The target is superoxide dismutase [Ni].

Target sequence: MLSRLFAPKVKVSAHCDLPCGVYDPAQARIEAESVKAIQEKMAANDDLHFQIRATVIKEQRAELAKHHLDVLWSDYFKPPHFESYPELHTLVNEAVKALSAAKASTDPATGQKALDYIAQIDKIFWETKKA

Starting minibinder sequence: GDDDDAPVDPNSPKDRELKRLLVALIRKLERMQAEQGGDPDKLADMIAGLFYLQDKSKTAAAIAVRQVEKQ

Here is the predicted structure of the unmutated complex.
């Protein structure tokens, strides 16, 4: 995947679109929380315009969450981390798969499953920071 | 499995029905606007949203069809 092949445009916000040495799994968690919240709101609001817009936004937020996990996996976590936490590759893969499932569902349980995997990655992340 | 994030492919047999349902939904929204009136900006926004989902993810497009068909 060739995301970010081109330089950011002038309108790019102060988010870490470029590697800045600042990493935090909260970026993925917040987007996944939005996915779950959208799923819950879709169950409570049958307005047609809302349903279509909510589906578009859920797709986008899930995609952002996956991107933030990919950045942790490819840029932050290094070979010694993967050696110390042999489950880490699987956890990132399962979190990404859970986000894909949440894209395909309005059931908030699918969003919660993604959040549960992200919480496990978050725990490992902060353990690596204490070293 | 198939790439569920893939666009709707009208040449795929399993995507053909989803494409048909999306077209039917767009025409239903247009008929509702013509018959009942309403905010044309909302209609345009809904149609743009459906095209976005069609081009981005067939699974998300299917969700939109199912939610609207419930009504």

Nothing here is measured: every structure and every effect on binding is a computational prediction.

The first mutant changes the binder's L to F at position 29 and Q to R at position 67. The predicted outcome for engagement of the target is a loss, so the starting design remains the baseline. There, binder L29 in helix 1 rests on target L48, and binder Q67 in helix 3 lies against target Q51. The mutant cannot be placed reliably on the target, leaving it open whether the larger ring or the new positive charge is responsible.

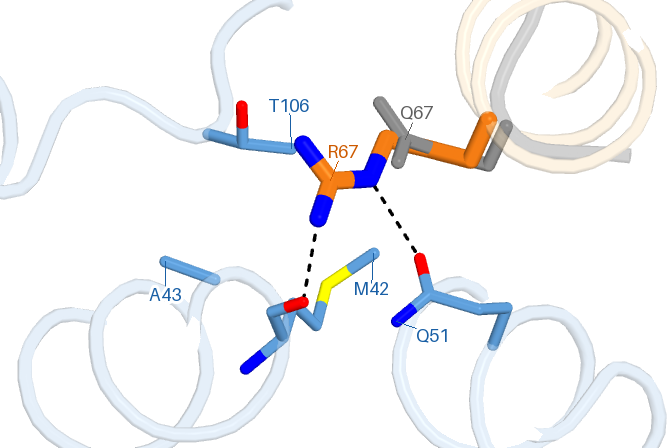
Q to R at binder position 67, with the old side chain in gray, the new one in orange, and target M42, A43, Q51 and T106 in blue. Here and below, any dashes link polar atoms that lie close in one sampled model; only those that persist from model to model count as bonds in the text.

D to P at position 45 plus L to F at position 53, versus the baseline: a large advantage to the baseline in predicted binding. Both sit in helix 2, where binder D45 hydrogen-bonds to target H49 and forms a salt bridge with target R53, while binder L53 covers target T55 and V56. No dependable bound arrangement emerges for the mutant. Proline removes the charge and may distort the helix, and phenylalanine may crowd the interface.

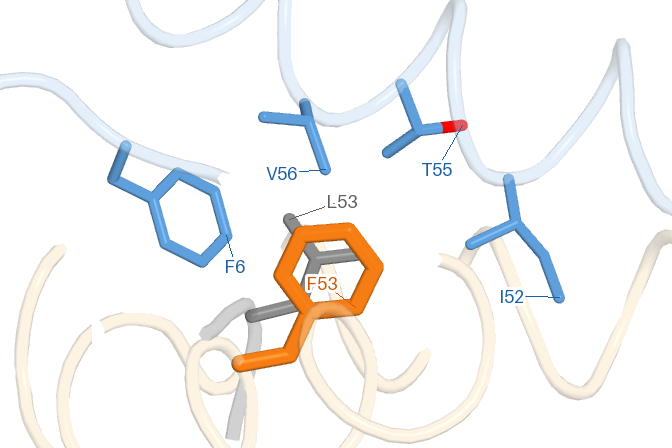
L to F at binder position 53, with target F6, I52, T55 and V56.

For the mutant with Q to I at position 67, predicted binding stays about the same, and the baseline is kept. Isoleucine meets target Q51 as glutamine does, suggesting that this contact does not need an amide. Elsewhere, small shifts run both ways: binder D5 gains a hydrogen bond to target S100, for example, while binder I63 loses touch with target T55.

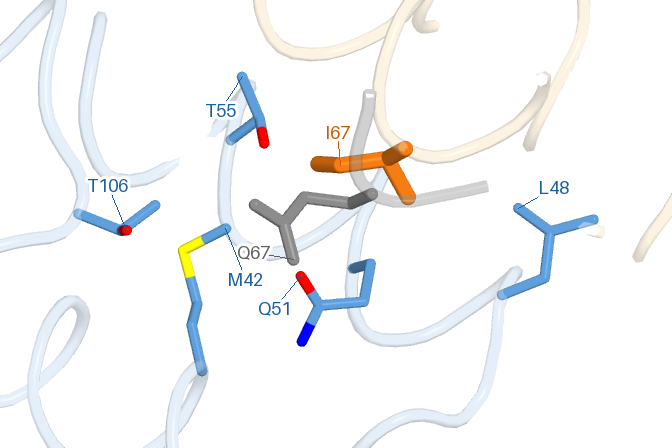
Q to I at binder position 67, among target M42, L48, Q51, T55 and T106.

Given Q to Y at position 67, the model expects essentially unaltered binding, so the substitution is not retained. The aromatic ring also lies against target Q51, although binder L29 and I63 lose their respective contacts with target L48 and T55. The site seems to accept uncharged side chains of quite different shapes.

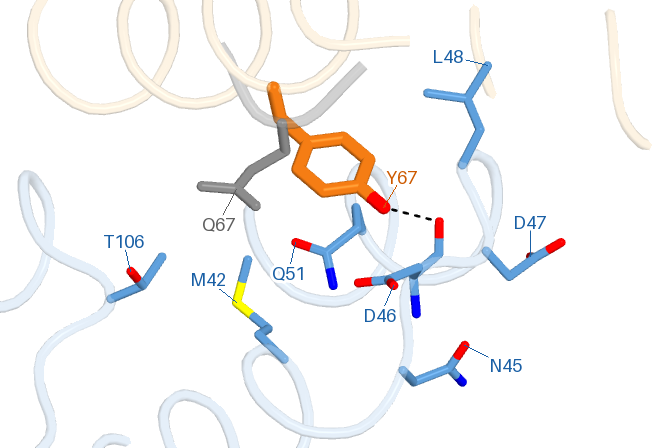
Q to Y at binder position 67, with nearby target residues including M42, L48 and Q51.

Next come L to W at position 29 and G to H at position 49. Predicted verdict: a large loss. In the baseline, binder L29 touches target L48, and binder G49 in helix 2 just grazes target I52 and V56. The model finds no convincing placement for the mutant. Both substitutions add bulk, and a ring in place of glycine could hold helix 2 off the target, though the tryptophan may also contribute.

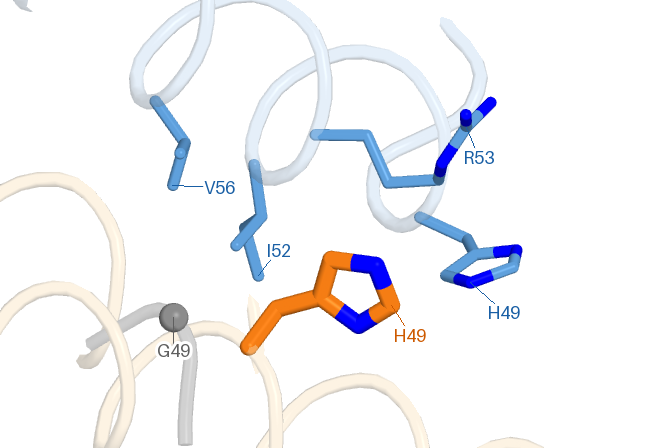
G to H at binder position 49, with target H49, I52, R53 and V56.

The computed outcome of K to N at position 42 with Y to N at position 52 is a large loss of target engagement. Binder K42 normally lies along target H49, and binder Y52 spans target V56 and Q60. The mutant's complex is too uncertain to read contacts from. Asparagine is shorter than either original residue and plausibly leaves these surfaces uncovered.

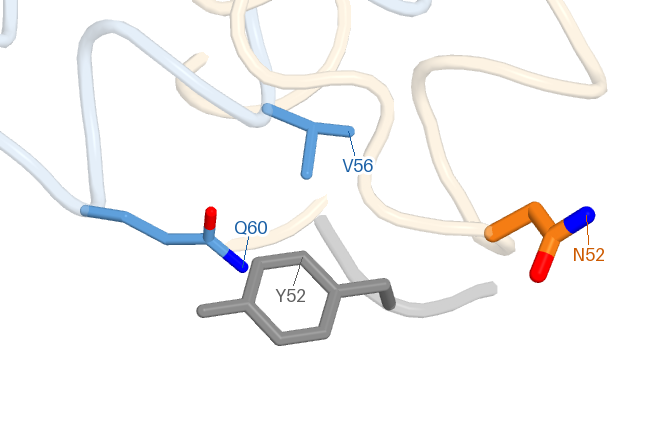
Y to N at binder position 52, with the mutant laid onto the baseline pose beside target V56 and Q60.

D to W at position 5 plus Q to N at position 71, set against the baseline: modelled binding favors the baseline. Binder D5, in the N-terminal loop, forms salt bridges with target K66 and K103, despite sitting near the like-charged target E59. Tryptophan gives these up and only brushes target E63. At the binder's other end, Q71 hydrogen-bonds to the backbone of target D46, which the shorter asparagine hardly reaches. Either loss of polar contact could account for the decline.

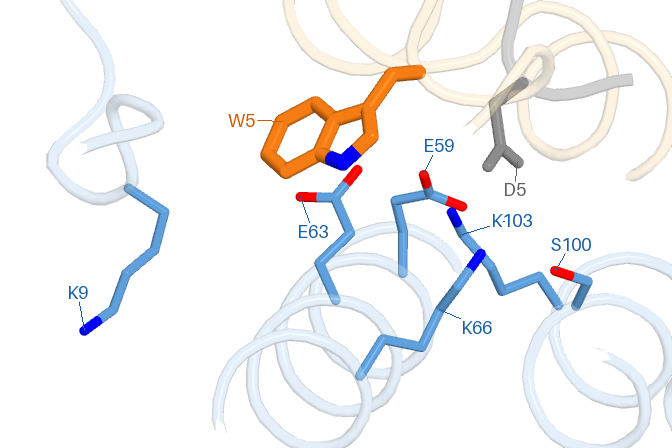
D to W at binder position 5, with target residues including E59, E63, K66 and K103.

For the mutant with T to S at position 59 and Q to I at position 67, binding is predicted to improve, and this becomes the baseline. Both helix 3 positions keep their partners, binder S59 against target A104 and binder I67 against target Q51. Binder D5 now also touches and hydrogen-bonds to target S100. Since the isoleucine alone is neutral, the serine appears to matter, by itself or in combination. Dropping a methyl group may let the helix settle more comfortably.

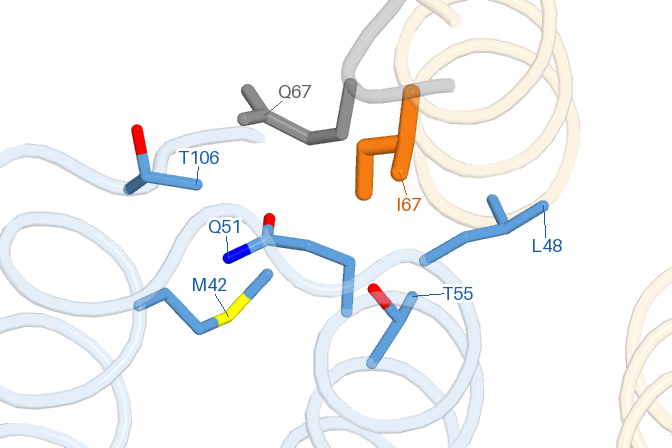
Q to I at binder position 67, shown with target M42, L48, Q51, T55 and T106.

Given Y to F at position 52 and Q to H at position 71, the model expects diminished binding. Phenylalanine keeps the tyrosine's contacts with target V56 and Q60 and adds target E59. Binder Q71 leans on target L48 in this baseline, and histidine does likewise while hydrogen-bonding to the backbone of target D46. Binder D5 packs less closely against target S100, but the contacts do not clearly explain the decline.

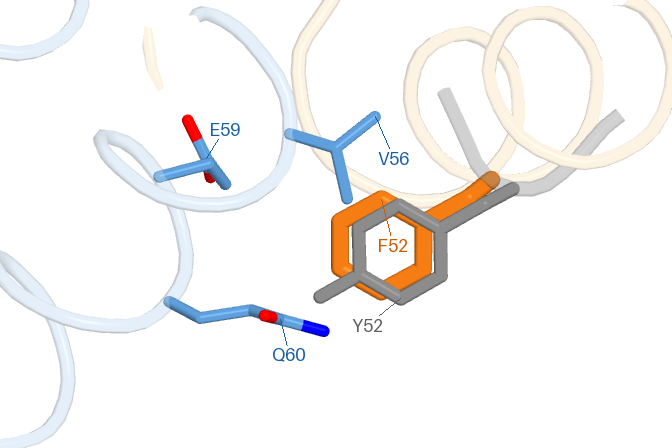
Y to F at binder position 52, beside target V56, E59 and Q60.

Another mutant pairs Y to T at position 52 with Q to N at position 71. Computed verdict: a loss. Threonine only skims target V56, where tyrosine covers both it and target Q60, and asparagine all but gives up the glutamine's contact with target L48. Shortening these side chains probably costs more than a new hydrogen bond from binder S57 to target E59 returns.

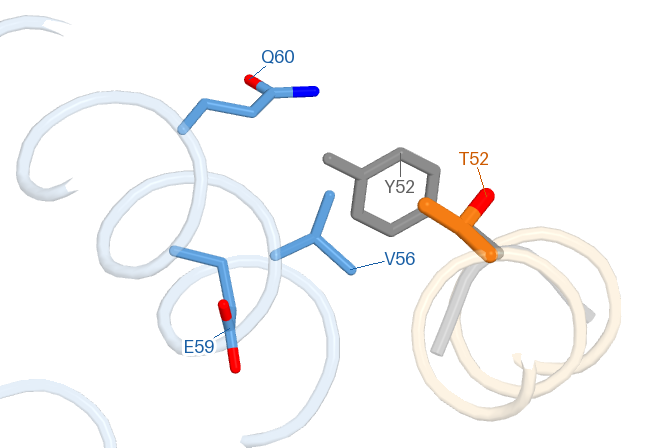
Y to T at binder position 52, beside target V56, E59 and Q60.

The predicted outcome of D to L at position 5 with I to Q at position 63 is weaker engagement. Binder L5 still touches target S100 but cannot make the aspartate's hydrogen bond to it, or its salt bridges with target K66 and K103. In helix 3, binder Q63 trades the isoleucine's packing against target T55 and A104 for a hydrogen bond to target K58. Charge pairing and nonpolar contact disappear together, so neither can be singled out.

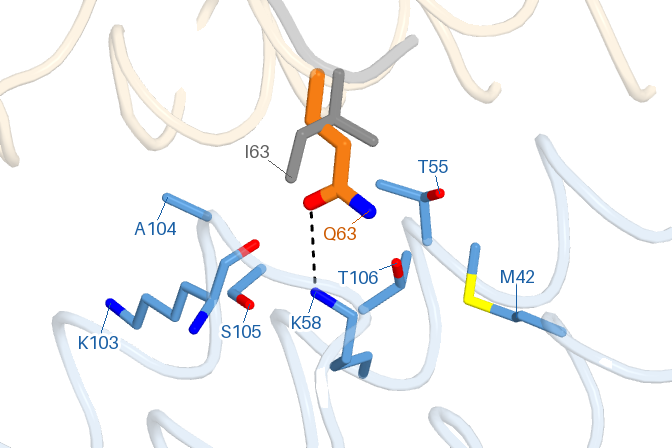
I to Q at binder position 63, with target residues including T55, K58 and A104.

I to L at position 63, versus the baseline: a large advantage to the mutant in predicted binding, and it is carried forward. Isoleucine touches target T55 and A104, whereas leucine lies across target A104, S105 and T106, where a helix gives way to a loop. Binder L53 and A60 also come against target E59, and binder Y52 hydrogen-bonds to it. Leucine branches farther from the backbone and generally suits helices better, which may seat helices 2 and 3 more snugly.

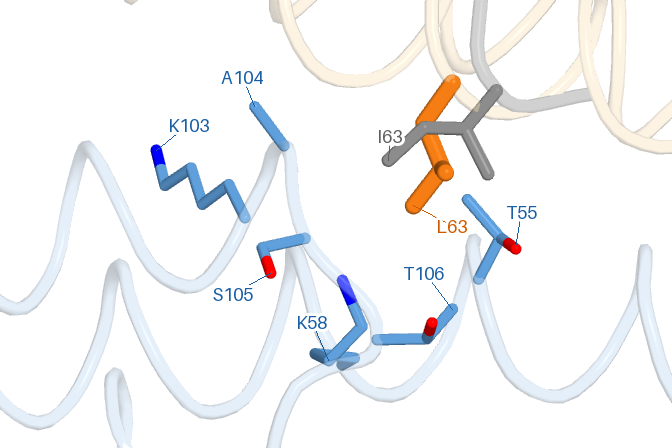
I to L at binder position 63, with target T55, K58 and K103 through T106.

For the mutant with L to R at position 21 and L to A at position 25, modelled binding improves, and both substitutions join the baseline. Neither helix 1 position keeps up any contact with the target, before or after. However, binder L63 now reaches target T55, and binder I67 reaches target I52. The effect is presumably indirect, perhaps through the way the binder's helices fit together, and cannot be assigned to either substitution.

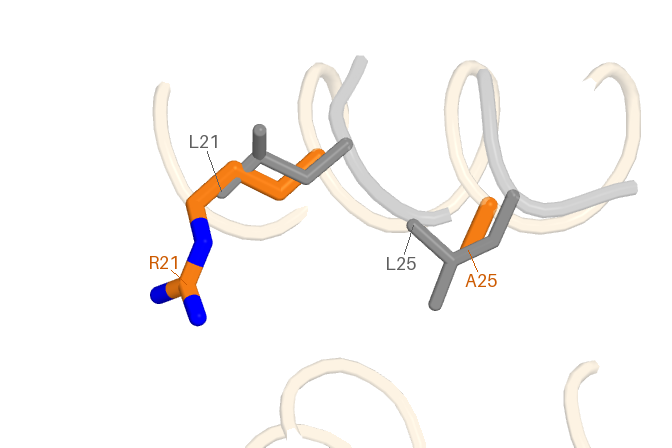
L to R at binder position 21 and L to A at position 25, with no target residue near enough to draw.

Given L to H at position 53 and Q to M at position 71, the model expects weaker binding. Histidine retains the leucine's contacts with target T55, V56 and E59 and adds hydrogen bonds to target T55 and E59. Methionine sits on target L48 as glutamine does. Meanwhile, target E59 loses its hydrogen bond with binder Y52 and its contact with binder A60. The new bonds may not repay the cost of burying a polar ring, though the methionine cannot be ruled out.

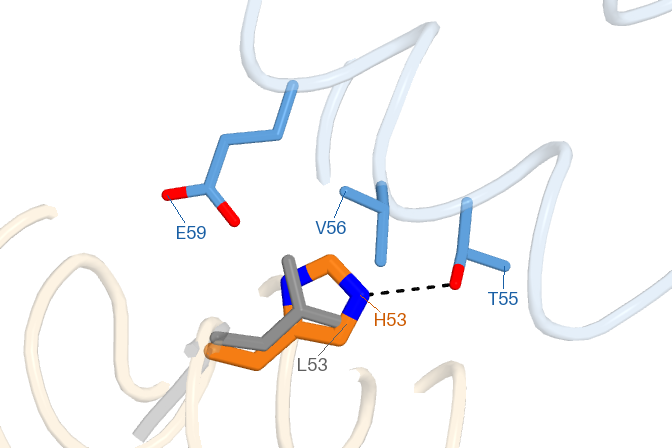
L to H at binder position 53, with target T55, V56 and E59.

The next substitutions are D to L at position 2 and K to Q at position 42. Predicted verdict: neutral, and the baseline stands. Binder position 2 moves from target S100 to target N93, while binder Q42 preserves the lysine's contact with target H49. Binder D3 hydrogen-bonds to target S100 and replaces binder D5 in the salt bridge with target K66, so the acidic loop seems able to compensate by rearranging.

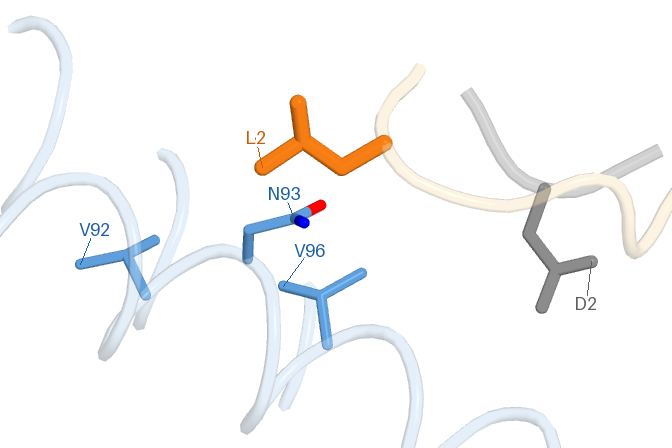
D to L at binder position 2, with the old binder laid onto the new pose near target V92, N93 and V96.

The modelled outcome of S to Q at position 57 is a loss of engagement. In the loop between binder helices 2 and 3, serine scarcely reaches target E59 and K103, while glutamine presses against both. Binder D5 in turn stops packing against target S100 and K103. The longer side chain may be competing with the N-terminal loop for the same surface.

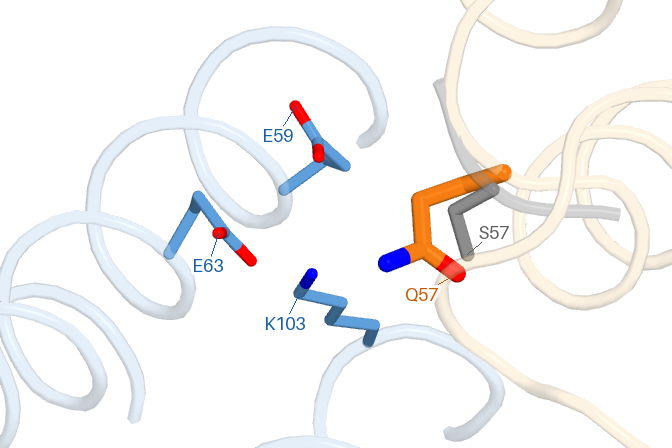
S to Q at binder position 57, with target E59, E63 and K103.

S to T at position 59 plus L to N at position 63, against the baseline: predicted binding favors the baseline by a wide margin. Threonine rests on target A104, which serine only brushes here. Asparagine hydrogen-bonds to the backbone of that residue but gives up the leucine's packing across target T55, A104, S105 and T106. Binder Y52 also loses its hydrogen bond to target E59, and binder A60 parts from target E59 and K103. Lost nonpolar coverage is a likely cause, although the restored threonine may share the responsibility.

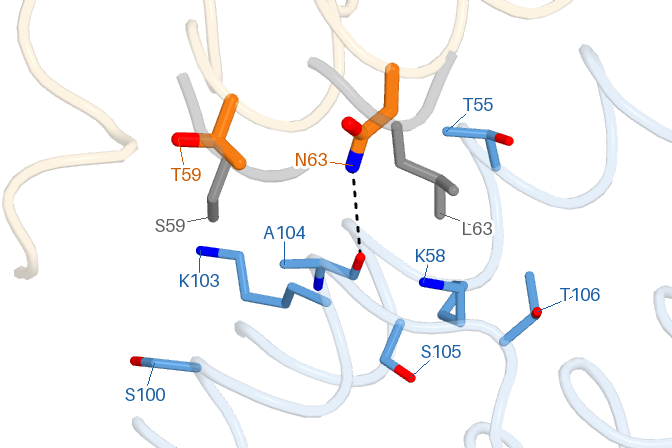
L to N at binder position 63 and S to T at position 59, with target residues including T55, S100 and A104 through T106.

The best design overall carries L to R at position 21, L to A at position 25, T to S at position 59, I to L at position 63 and Q to I at position 67. It is predicted to bind far better than the start, and its interface is modelled with confidence.

Final sequence: GDDDDAPVDPNSPKDRELKRRLVAAIRKLERMQAEQGGDPDKLADMIAGLFYLQDKSKSAAALAVRIVEKQ

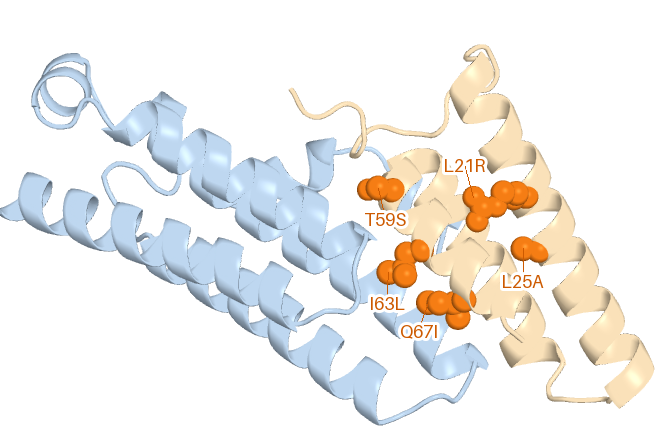
The whole final complex, with the target in pale blue, the binder in pale orange and the side chains that differ from the start as orange spheres.

Against this target, the predictions favor well-fitted nonpolar packing from binder helices 2 and 3. The clearest preference is for leucine at binder position 63, covering target T55 and A104 through T106. Nearby, binder position 59 does well with a small serine when paired with I67, and position 67 tolerates glutamine, isoleucine or tyrosine against target Q51. On helix 2, the favored design keeps a tyrosine at position 52 and a leucine at position 53 over target V56 and E59. It also keeps binder M46, never varied, against target L48, H49 and I52, and binder K42 and D45 beside target H49. An acidic N-terminal loop complements target K66 and K103, and away from the interface the predictions prefer binder R21 and A25 together over the leucines.

The predictions disfavor glutamine at binder position 57. On the evidence of paired substitutions only, they also argue against bulky rings at binder positions 29 and 49, proline in helix 2, replacing Y52 or L53, removing the charge at position 5, and polar amides at position 63. Several mutants gain a hydrogen bond and still lose predicted binding, so such a bond is best added only where the surrounding packing survives.